# Varying a nanobody against thioredoxin

This site on thioredoxin, from a Delongbacteria bacterium, posed a problem of mixed chemistry. Its strands placed hydrophobic side chains beside acidic ones and exposed backbone, while neighbouring helices added tyrosines and lysines. A binder had to cover the oily patches without depriving the polar groups of partners.

All structures and outcomes here were predicted computationally, and no binding was measured.

Target sequence: MGALHVSDKDFNKEVIKSDIPVLVDCWAEWCGPCRMVGPVIDKLADEYKGKFKITKLDVDHNRETATKYQIQSIPTMMIFVKGEVVDGFIGAHPEASIRAKLDKYIK

Starting nanobody: QVQLVQSGGGLVQAGGSLRLSCAASVRIGDIFAMGWYRQAPGKQRELVADILFIGKTTYADSGKGRFTISRDNAKNTVYLQMNRLKPEDTAVYYCHARENYYDREGAWGQGTQVTVSS

Co-folded model of the target and the binder:
Amino acid sequence: MGALHVSDKDFNKEVIKSDIPVLVDCWAEWCGPCRMVGPVIDKLADEYKGKFKITKLDVDHNRETATKYQIQSIPTMMIFVKGEVVDGFIGAHPEASIRAKLDKYIK
Amino acid sequence: QVQLVQSGGGLVQAGGSLRLSCAASVRIGDIFAMGWYRQAPGKQRELVADILFIGKTTYADSGKGRFTISRDNAKNTVYLQMNRLKPEDTAVYYCHARENYYDREGAWGQGTQVTVSS
């Protein structure tokens, strides 16, 4: 039911130790472009269930993780495979562009 | 295919500074990593510095504290500021881009000679 919201407390469990690829959508409430892409991210989370874990990270309330990955602009999308950031992009992108990135990492 | 065009470089006296520039043909925020490598005659090409799309930087020990990688996303350009240059910094410097973590070959700039005289 939409993207999983992750936090500093569960990031290691939900993202780093995930057995499938993970998308992390870094966002904040004040971010207009984040509001536009958010529904697309929620749709993709339902569609890719089991193949790709789609998550959101509120950078205002999860400063430890935001600092660790040096998130300096939002939205920022990070793709994790086996605990490593392997791809991503900065800024809002159309659904088709996001899908193209995700599909690279699904078998 | 990402294309990289380098500028800067040249001859400088030891202790001097140079700034190298590398312009990309696409948005650098969409490129997983960009960086600088160098190759001196008879040596292997080695990493100098790189920067990930999120902004995280990594520096090789040889230039740490003297070299700074930075970028200007609006200009699609990555820079290497080299301070307190030494004769052993003499090499051809190459800009490099990786489209993702698994991109082993990547794209290379044309190279620019940096020569540091004593």

Numbering runs sequentially along each chain, without an antibody scheme. The nanobody met the target through three loops: CDR1 (around positions 27–32), CDR2 (53–57) and CDR3 (99–102). Each variant added one mutation to the template, meaning the best design so far, and was compared with it.

## Tyrosine 102 to valine

Tyrosine 102 in CDR3, which lay against the target's Val86 and Tyr105, became valine. This left the predicted hold on the target far looser, and the template stayed. The variant could not be placed on the target with confidence. A short, branched side chain probably could not span the two residues as the ring had.

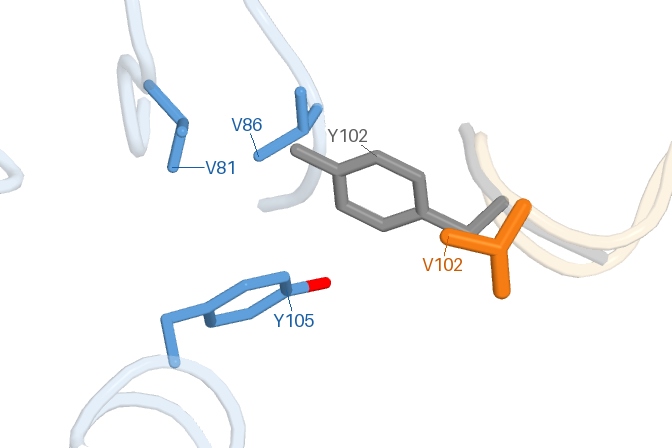
Tyrosine 102 to valine, with the old side chain gray, the new one orange, and target Val81, Val86 and Tyr105 blue. The close-ups each come from a single predicted structure, whose polar contacts are dashed; the text goes by what most predictions agree on, which may be fewer bonds.

## Asparagine 100 to glutamine

Asparagine 100 in CDR3 rested on the target's Asp87. Once glutamine took its place, predicted affinity was much lower, and the mutation was dropped. No reliable binding arrangement emerged. Both residues carry an amide, so the extra methylene may have pushed that group out of position.

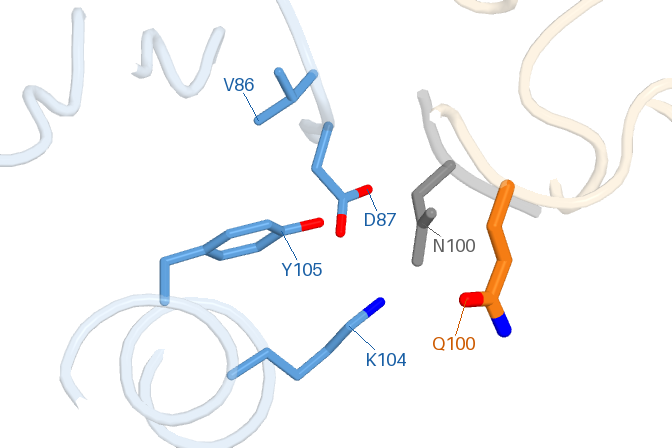
Asparagine 100 to glutamine, beside target Val86, Asp87, Lys104 and Tyr105.

## Glycine 29 to methionine

Glycine 29 in CDR1, which grazed the target's Phe89 and Ile90, became methionine. The predicted verdict was much worse, so glycine remained. The complex had no trustworthy geometry. A long side chain may have crowded the strand or restricted the shape of the binder's loop.

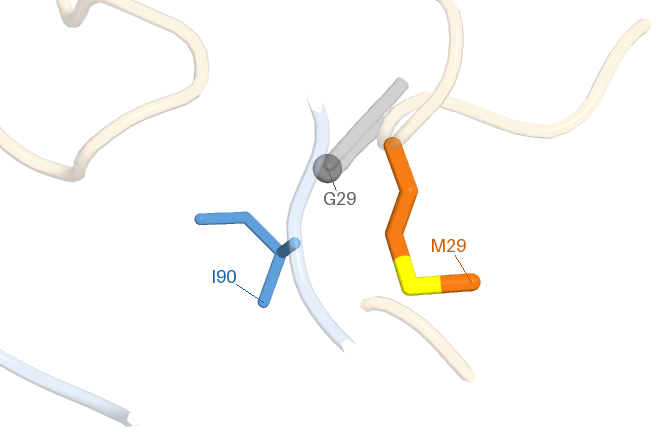
Glycine 29 to methionine, beside target Ile90.

## Phenylalanine 32 to leucine

Leucine replaced phenylalanine 32 in CDR1, whose ring covered the target's Val85, Val86 and Asp87. Computed against the template, the outcome was negative for binding, and the variant was set aside. Leucine reached both valines but missed Asp87, and the binder's Tyr102 lost target Val86. Hydrophobicity alone apparently could not replace a broad, flat ring.

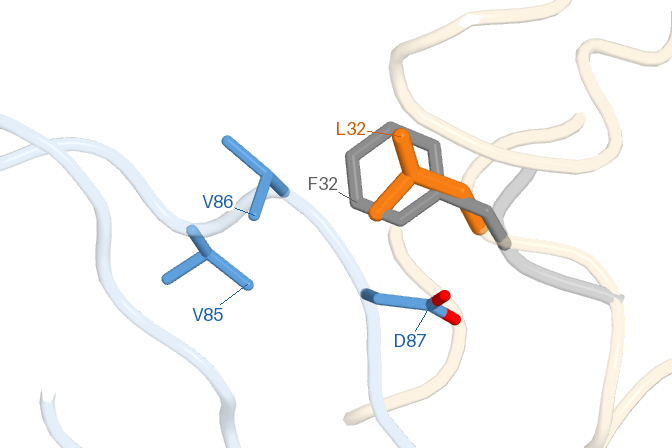
Phenylalanine 32 to leucine, with target Val85, Val86 and Asp87.

## Phenylalanine 53 to tyrosine

Phenylalanine 53 in CDR2, seated against the target's Val85, Asp87, Gly88 and Phe89, became tyrosine. Predicted binding deteriorated sharply, and phenylalanine stayed. The variant found no convincing position on the target. The only addition was a hydroxyl, which may have lacked room or a hydrogen-bonding partner.

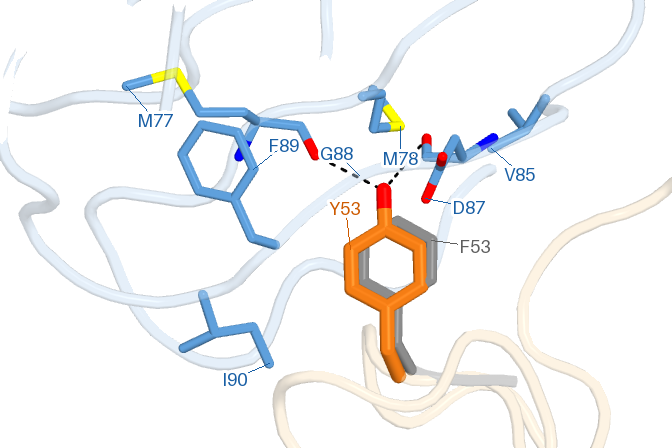
Phenylalanine 53 to tyrosine, among target Met78, Val85, Asp87, Gly88 and Phe89.

## Glycine 29 to leucine

Glycine 29, in faint contact with target Phe89 and Ile90, was changed to leucine. The modelled grip was looser, and the template stood. Leucine only brushed Ile90. The binder's Phe53 gained contact with target Ile90, and its Tyr101 with Glu84, but its Arg27 lost a hydrogen bond to the Ile90 backbone and its Asn100 left Asp87. Added bulk seemed to shift the binder.

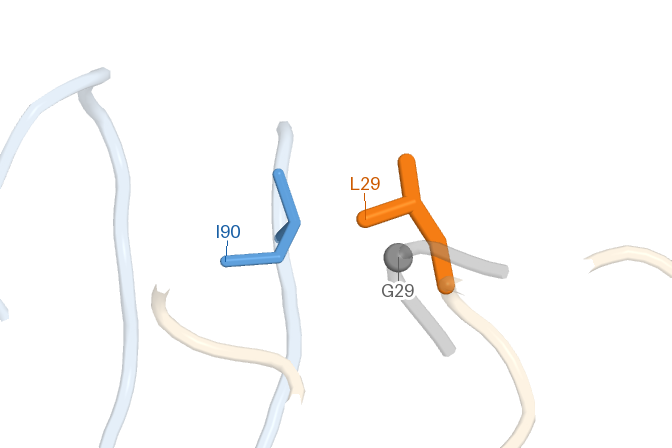
Glycine 29 to leucine, beside target Ile90.

## Arginine 27 to tyrosine

Arginine 27 in CDR1 hydrogen-bonded to the backbone of target Ile90. With tyrosine there, expected affinity was lower, so arginine was retained. Tyrosine found no lasting partner. The binder's Lys56 and Thr57 gained contacts at target Tyr69 and Gln70, while contacts at target Asp87 and Phe89 were lost. Arginine's long, flexible hydrogen-bond donor probably helped tether CDR1.

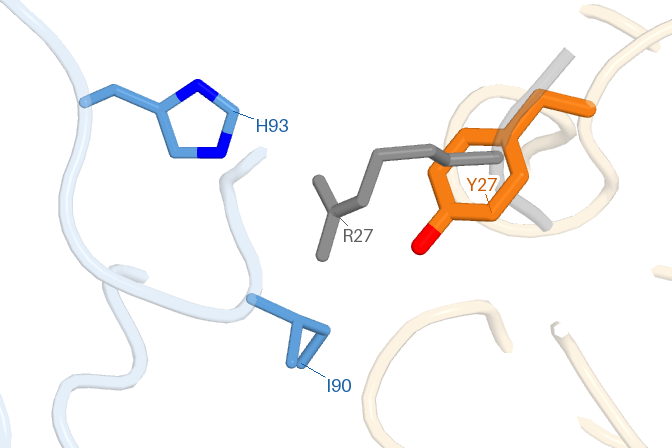
Arginine 27 to tyrosine, near target Ile90 and His93.

## Asparagine 100 to threonine

Threonine replaced asparagine 100, the neighbour of target Asp87. The prediction came out worse, and the mutation was discarded. Threonine made no stable contact. CDR2 gained contacts at target Tyr69, Gln70 and Ile90, but the binder's Arg27, Phe32 and Phe53 gave up interactions along the strand. As with glutamine, asparagine's particular reach and shape appeared to matter.

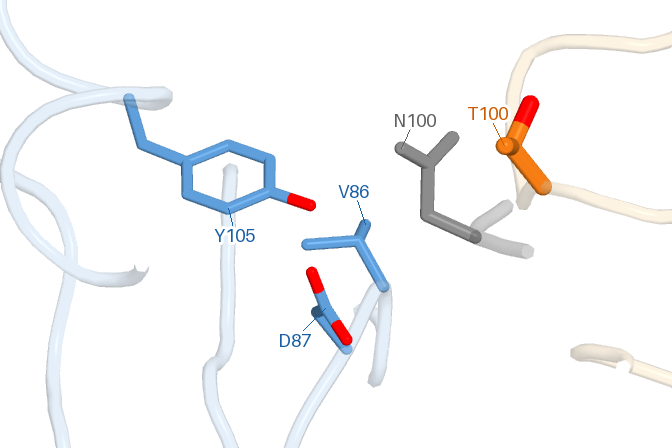
Asparagine 100 to threonine, with target Val86, Asp87 and Tyr105.

## Phenylalanine 32 to isoleucine

Phenylalanine 32, spanning target Val85 through Asp87, became isoleucine. The computed effect on binding was strongly negative, leaving the template unchanged. No dependable complex formed in the prediction. Isoleucine lacks the ring and branches closer to the backbone than leucine, which may explain its larger penalty.

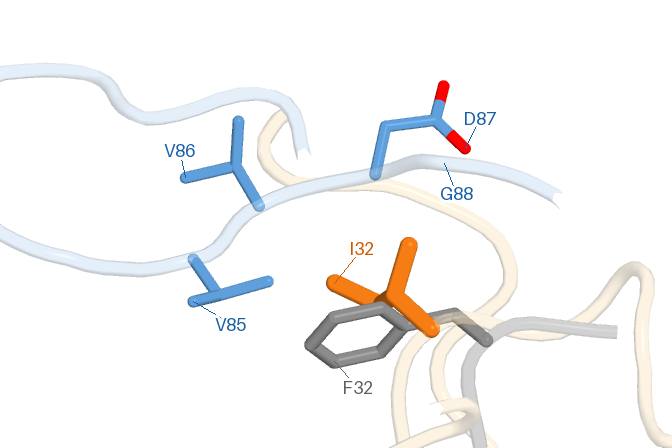
Phenylalanine 32 to isoleucine, with target Val85, Val86, Asp87 and Gly88.

## Asparagine 100 to histidine

Asparagine 100, against target Asp87, was next changed to histidine. Modelled binding deteriorated, and asparagine stayed. Histidine merely skimmed target Lys104. New contacts appeared at target Gln70, Glu84 and Ile90, but the binder's Arg27 and Tyr101 lost their hydrogen bonds to the target backbone, and its Tyr102 left Val86. The ring probably displaced CDR3 from the strand.

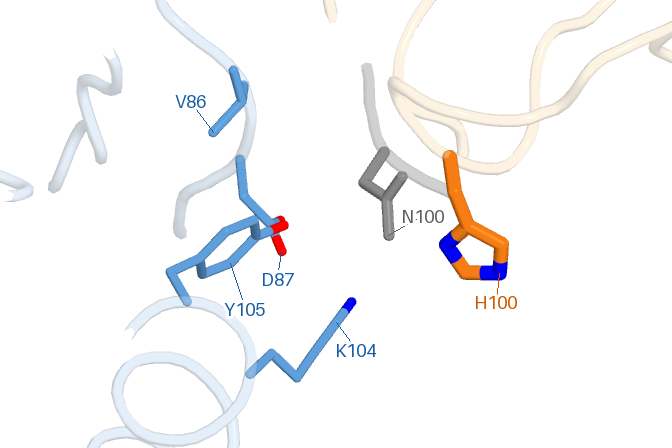
Asparagine 100 to histidine, beside target Val86, Asp87, Lys104 and Tyr105.

## Tyrosine 101 to lysine

Lysine replaced tyrosine 101 in CDR3, which touched target Val86 and shared a backbone-to-backbone hydrogen bond with it. The predicted hold became tighter, and this variant became the template.

Lysine preserved both interactions and added a salt bridge to target Glu84, while the binder's Asn100 gained a hydrogen bond to target Tyr105. Lysine likely suited this spot because its hydrocarbon stem could lie on the valine while its charged tip reached the acid.

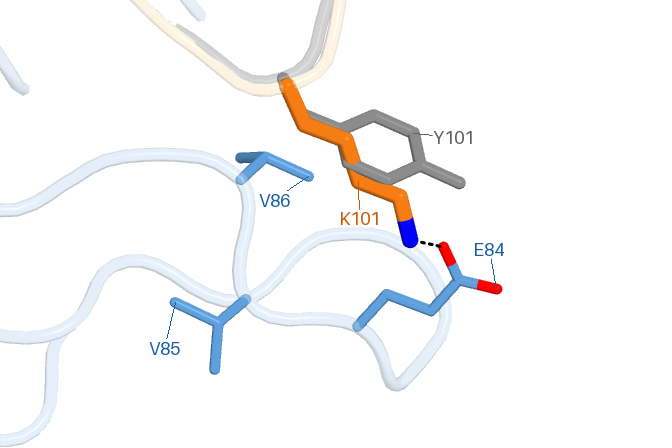
Tyrosine 101 to lysine, with target Glu84, Val85 and Val86.

## Tyrosine 102 to lysine

In the new template, tyrosine 102 still contacted target Val86 and Tyr105. Once it became lysine, predicted affinity was far lower, and the mutation was rejected. The binder's placement was uncertain. Unlike its neighbour, this position apparently needed a ring more than a flexible, charged chain.

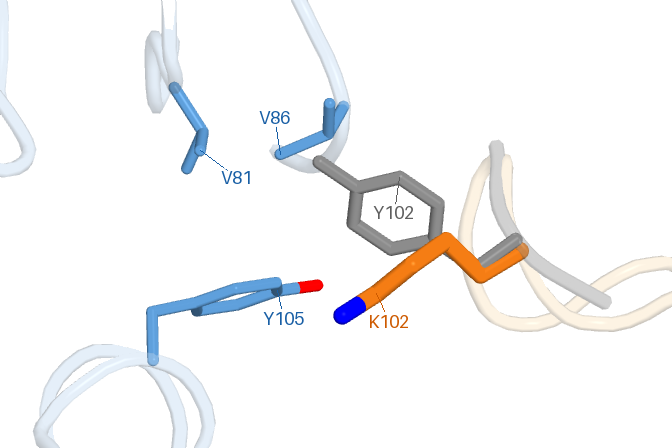
Tyrosine 102 to lysine, near target Val81, Val86 and Tyr105.

## Threonine 57 to serine

Threonine 57 in CDR2, which scarcely reached target Gln70, became serine. The prediction showed about no difference, so the template was kept. Serine had no persistent target contact, suggesting that the missing methyl group had contributed little at this edge of the interface.

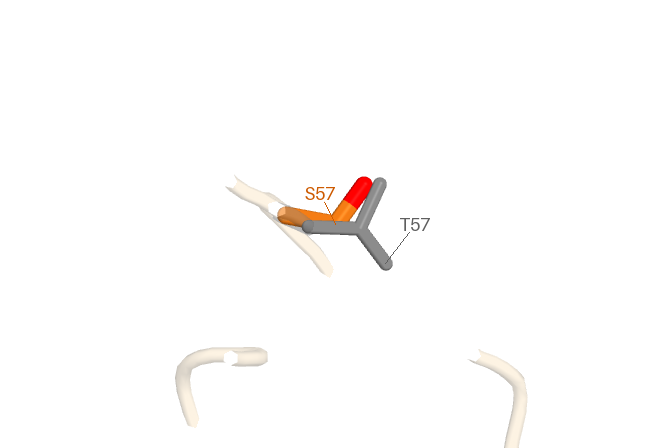
Threonine 57 to serine, with no target residue close enough to draw.

## Lysine 56 to isoleucine

Isoleucine replaced lysine 56 in CDR2, which leaned on target Gln70. Computed against the template, the outcome was positive for binding, and the mutation was carried forward with Lys101. Isoleucine touched the same glutamine, so the contacts did not explain the gain. A stiffer, uncharged side chain may have been easier to accommodate near target Lys68 and Tyr69.

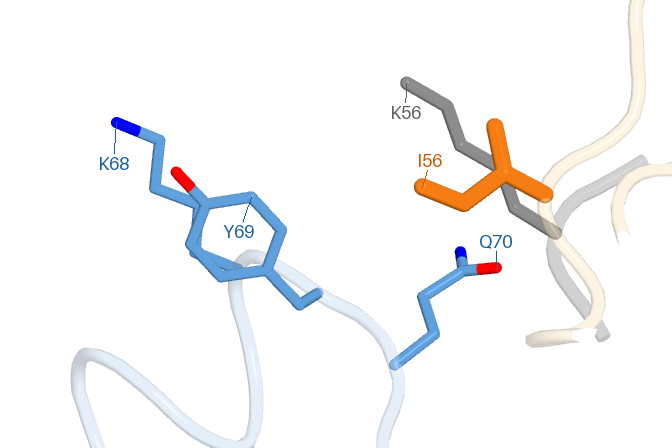
Lysine 56 to isoleucine, with target Lys68, Tyr69 and Gln70.

## Tyrosine 102 to arginine

Tyrosine 102, bridging target Val86 and Tyr105, became arginine. Predicted binding deteriorated greatly, and tyrosine stayed. Arginine kept Tyr105 but missed Val86, and the binder's Asn100 lost its hydrogen bond to Tyr105. Together with valine and lysine, this suggested a need for an uncharged aromatic surface.

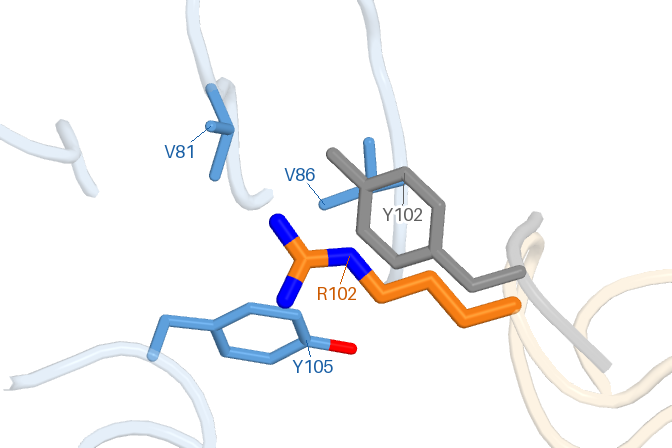
Tyrosine 102 to arginine, near target Val81, Val86 and Tyr105.

## Isoleucine 54 to serine

Serine replaced isoleucine 54 in CDR2, which sat against target Tyr69. This left the modelled hold much looser, and the variant was dropped. Serine made only glancing contact with target Tyr69, Gln70 and Gln72. The binder's Asp30 gained contacts with target His93 and Lys101, but these apparently could not offset the lost hydrophobic packing.

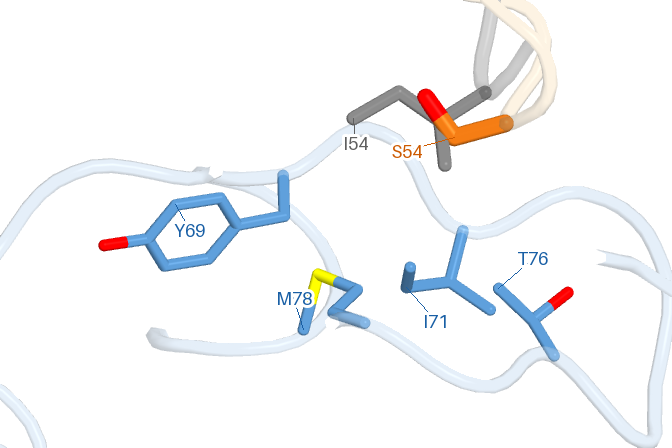
Isoleucine 54 to serine, among target Tyr69, Ile71, Thr76 and Met78.

## Phenylalanine 53 to methionine

Phenylalanine 53 contacted target Val85, Asp87, Gly88 and Phe89. With methionine in its place, expected affinity was much lower, so the template stood. Methionine lay along Gly88, Phe89 and Ile90, abandoning Val85 and Asp87. In CDR3, Glu99 lost a salt bridge to target Lys104, and Asn100 its bond to target Tyr105. Since tyrosine also fared poorly, phenylalanine's exact shape seemed important.

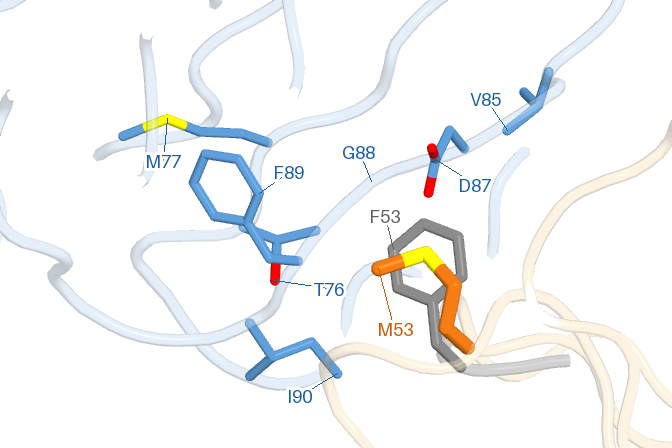
Phenylalanine 53 to methionine, among target Val85, Asp87, Gly88, Phe89 and Ile90.

## Phenylalanine 32 to valine

Phenylalanine 32, lying across target Val85, Val86 and Asp87, became valine. The computed outcome was heavily negative for binding, and phenylalanine remained. Valine kept only Asp87. CDR2 gained some packing, but CDR1 lost hydrogen bonds from Arg27 and Gly29 to target Ile90, and from Asp30 to target His93. The ring probably helped seat the whole loop.

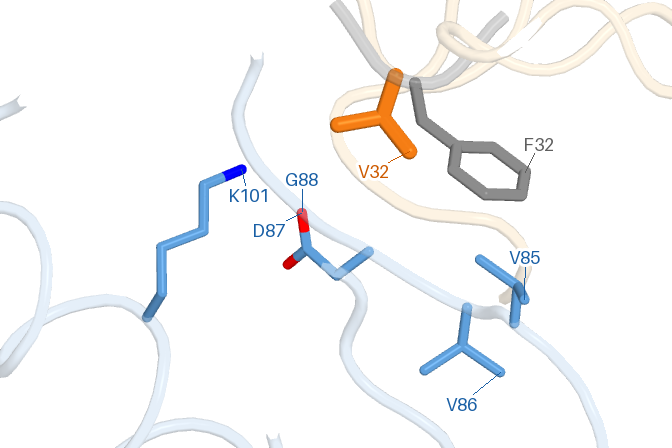
Phenylalanine 32 to valine, with target Val85, Val86, Asp87, Gly88 and Lys101.

## Threonine 57 to alanine

Threonine 57, which had no consistent target contact in this template, became alanine. The predicted verdict was better, and the mutation was kept. Alanine made no steady contact either, but the backbone of the binder's Gly55 gained a hydrogen bond to target Gln70. Since serine had changed little, removing the hydroxyl may have let the loop settle differently.

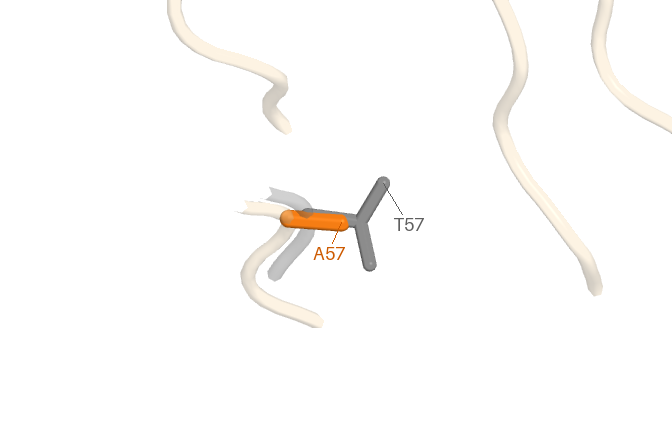
Threonine 57 to alanine, with no target residue near enough to show.

## The resulting design

The best design combined tyrosine 101 to lysine, lysine 56 to isoleucine and threonine 57 to alanine. It was predicted to bind far better than the starting nanobody, with a confidently modelled interface.

Final sequence: QVQLVQSGGGLVQAGGSLRLSCAASVRIGDIFAMGWYRQAPGKQRELVADILFIGIATYADSGKGRFTISRDNAKNTVYLQMNRLKPEDTAVYYCHARENKYDREGAWGQGTQVTVSS

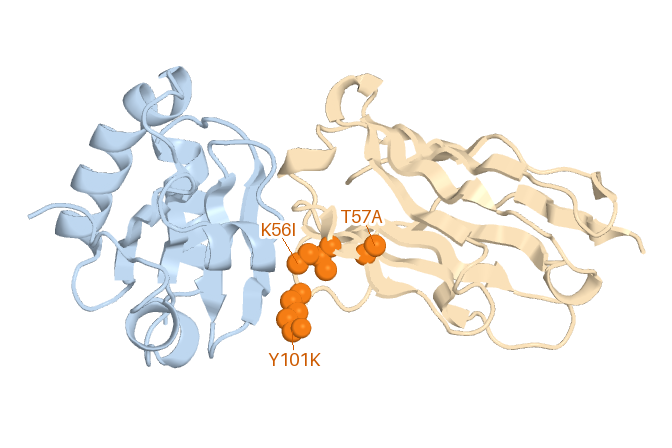
The whole final complex, with the target pale blue, the binder pale orange and the mutated side chains as orange spheres.

## What this target wanted from a binder

The predictions favored an aromatic core on the binder: Phe32 across target Val85 to Asp87, Phe53 against target Met78 and the strand around Gly88, and Tyr102 against target Val86 and Tyr105. The binder's Ile54 extended this hydrophobic cover to target Tyr69.

Around that core, they favored well-placed polar groups. The binder's Arg27 and Gly29 bonded to the backbone of target Ile90, its Asp30 to His93 and its Asn100 to Tyr105. Its Lys101 paired with target Glu84, and its Glu99 with target Lys104. Near target Gln70, the preference was for isoleucine at binder position 56 and alanine at 57.

The predictions argued against bulk at binder position 29, non-aromatic replacements at 32, 53 or 102, an added hydroxyl at 53, serine at 54, tyrosine at 27, and reshaping Asn100. They favored keeping the core intact while adjusting charge and packing at its edges.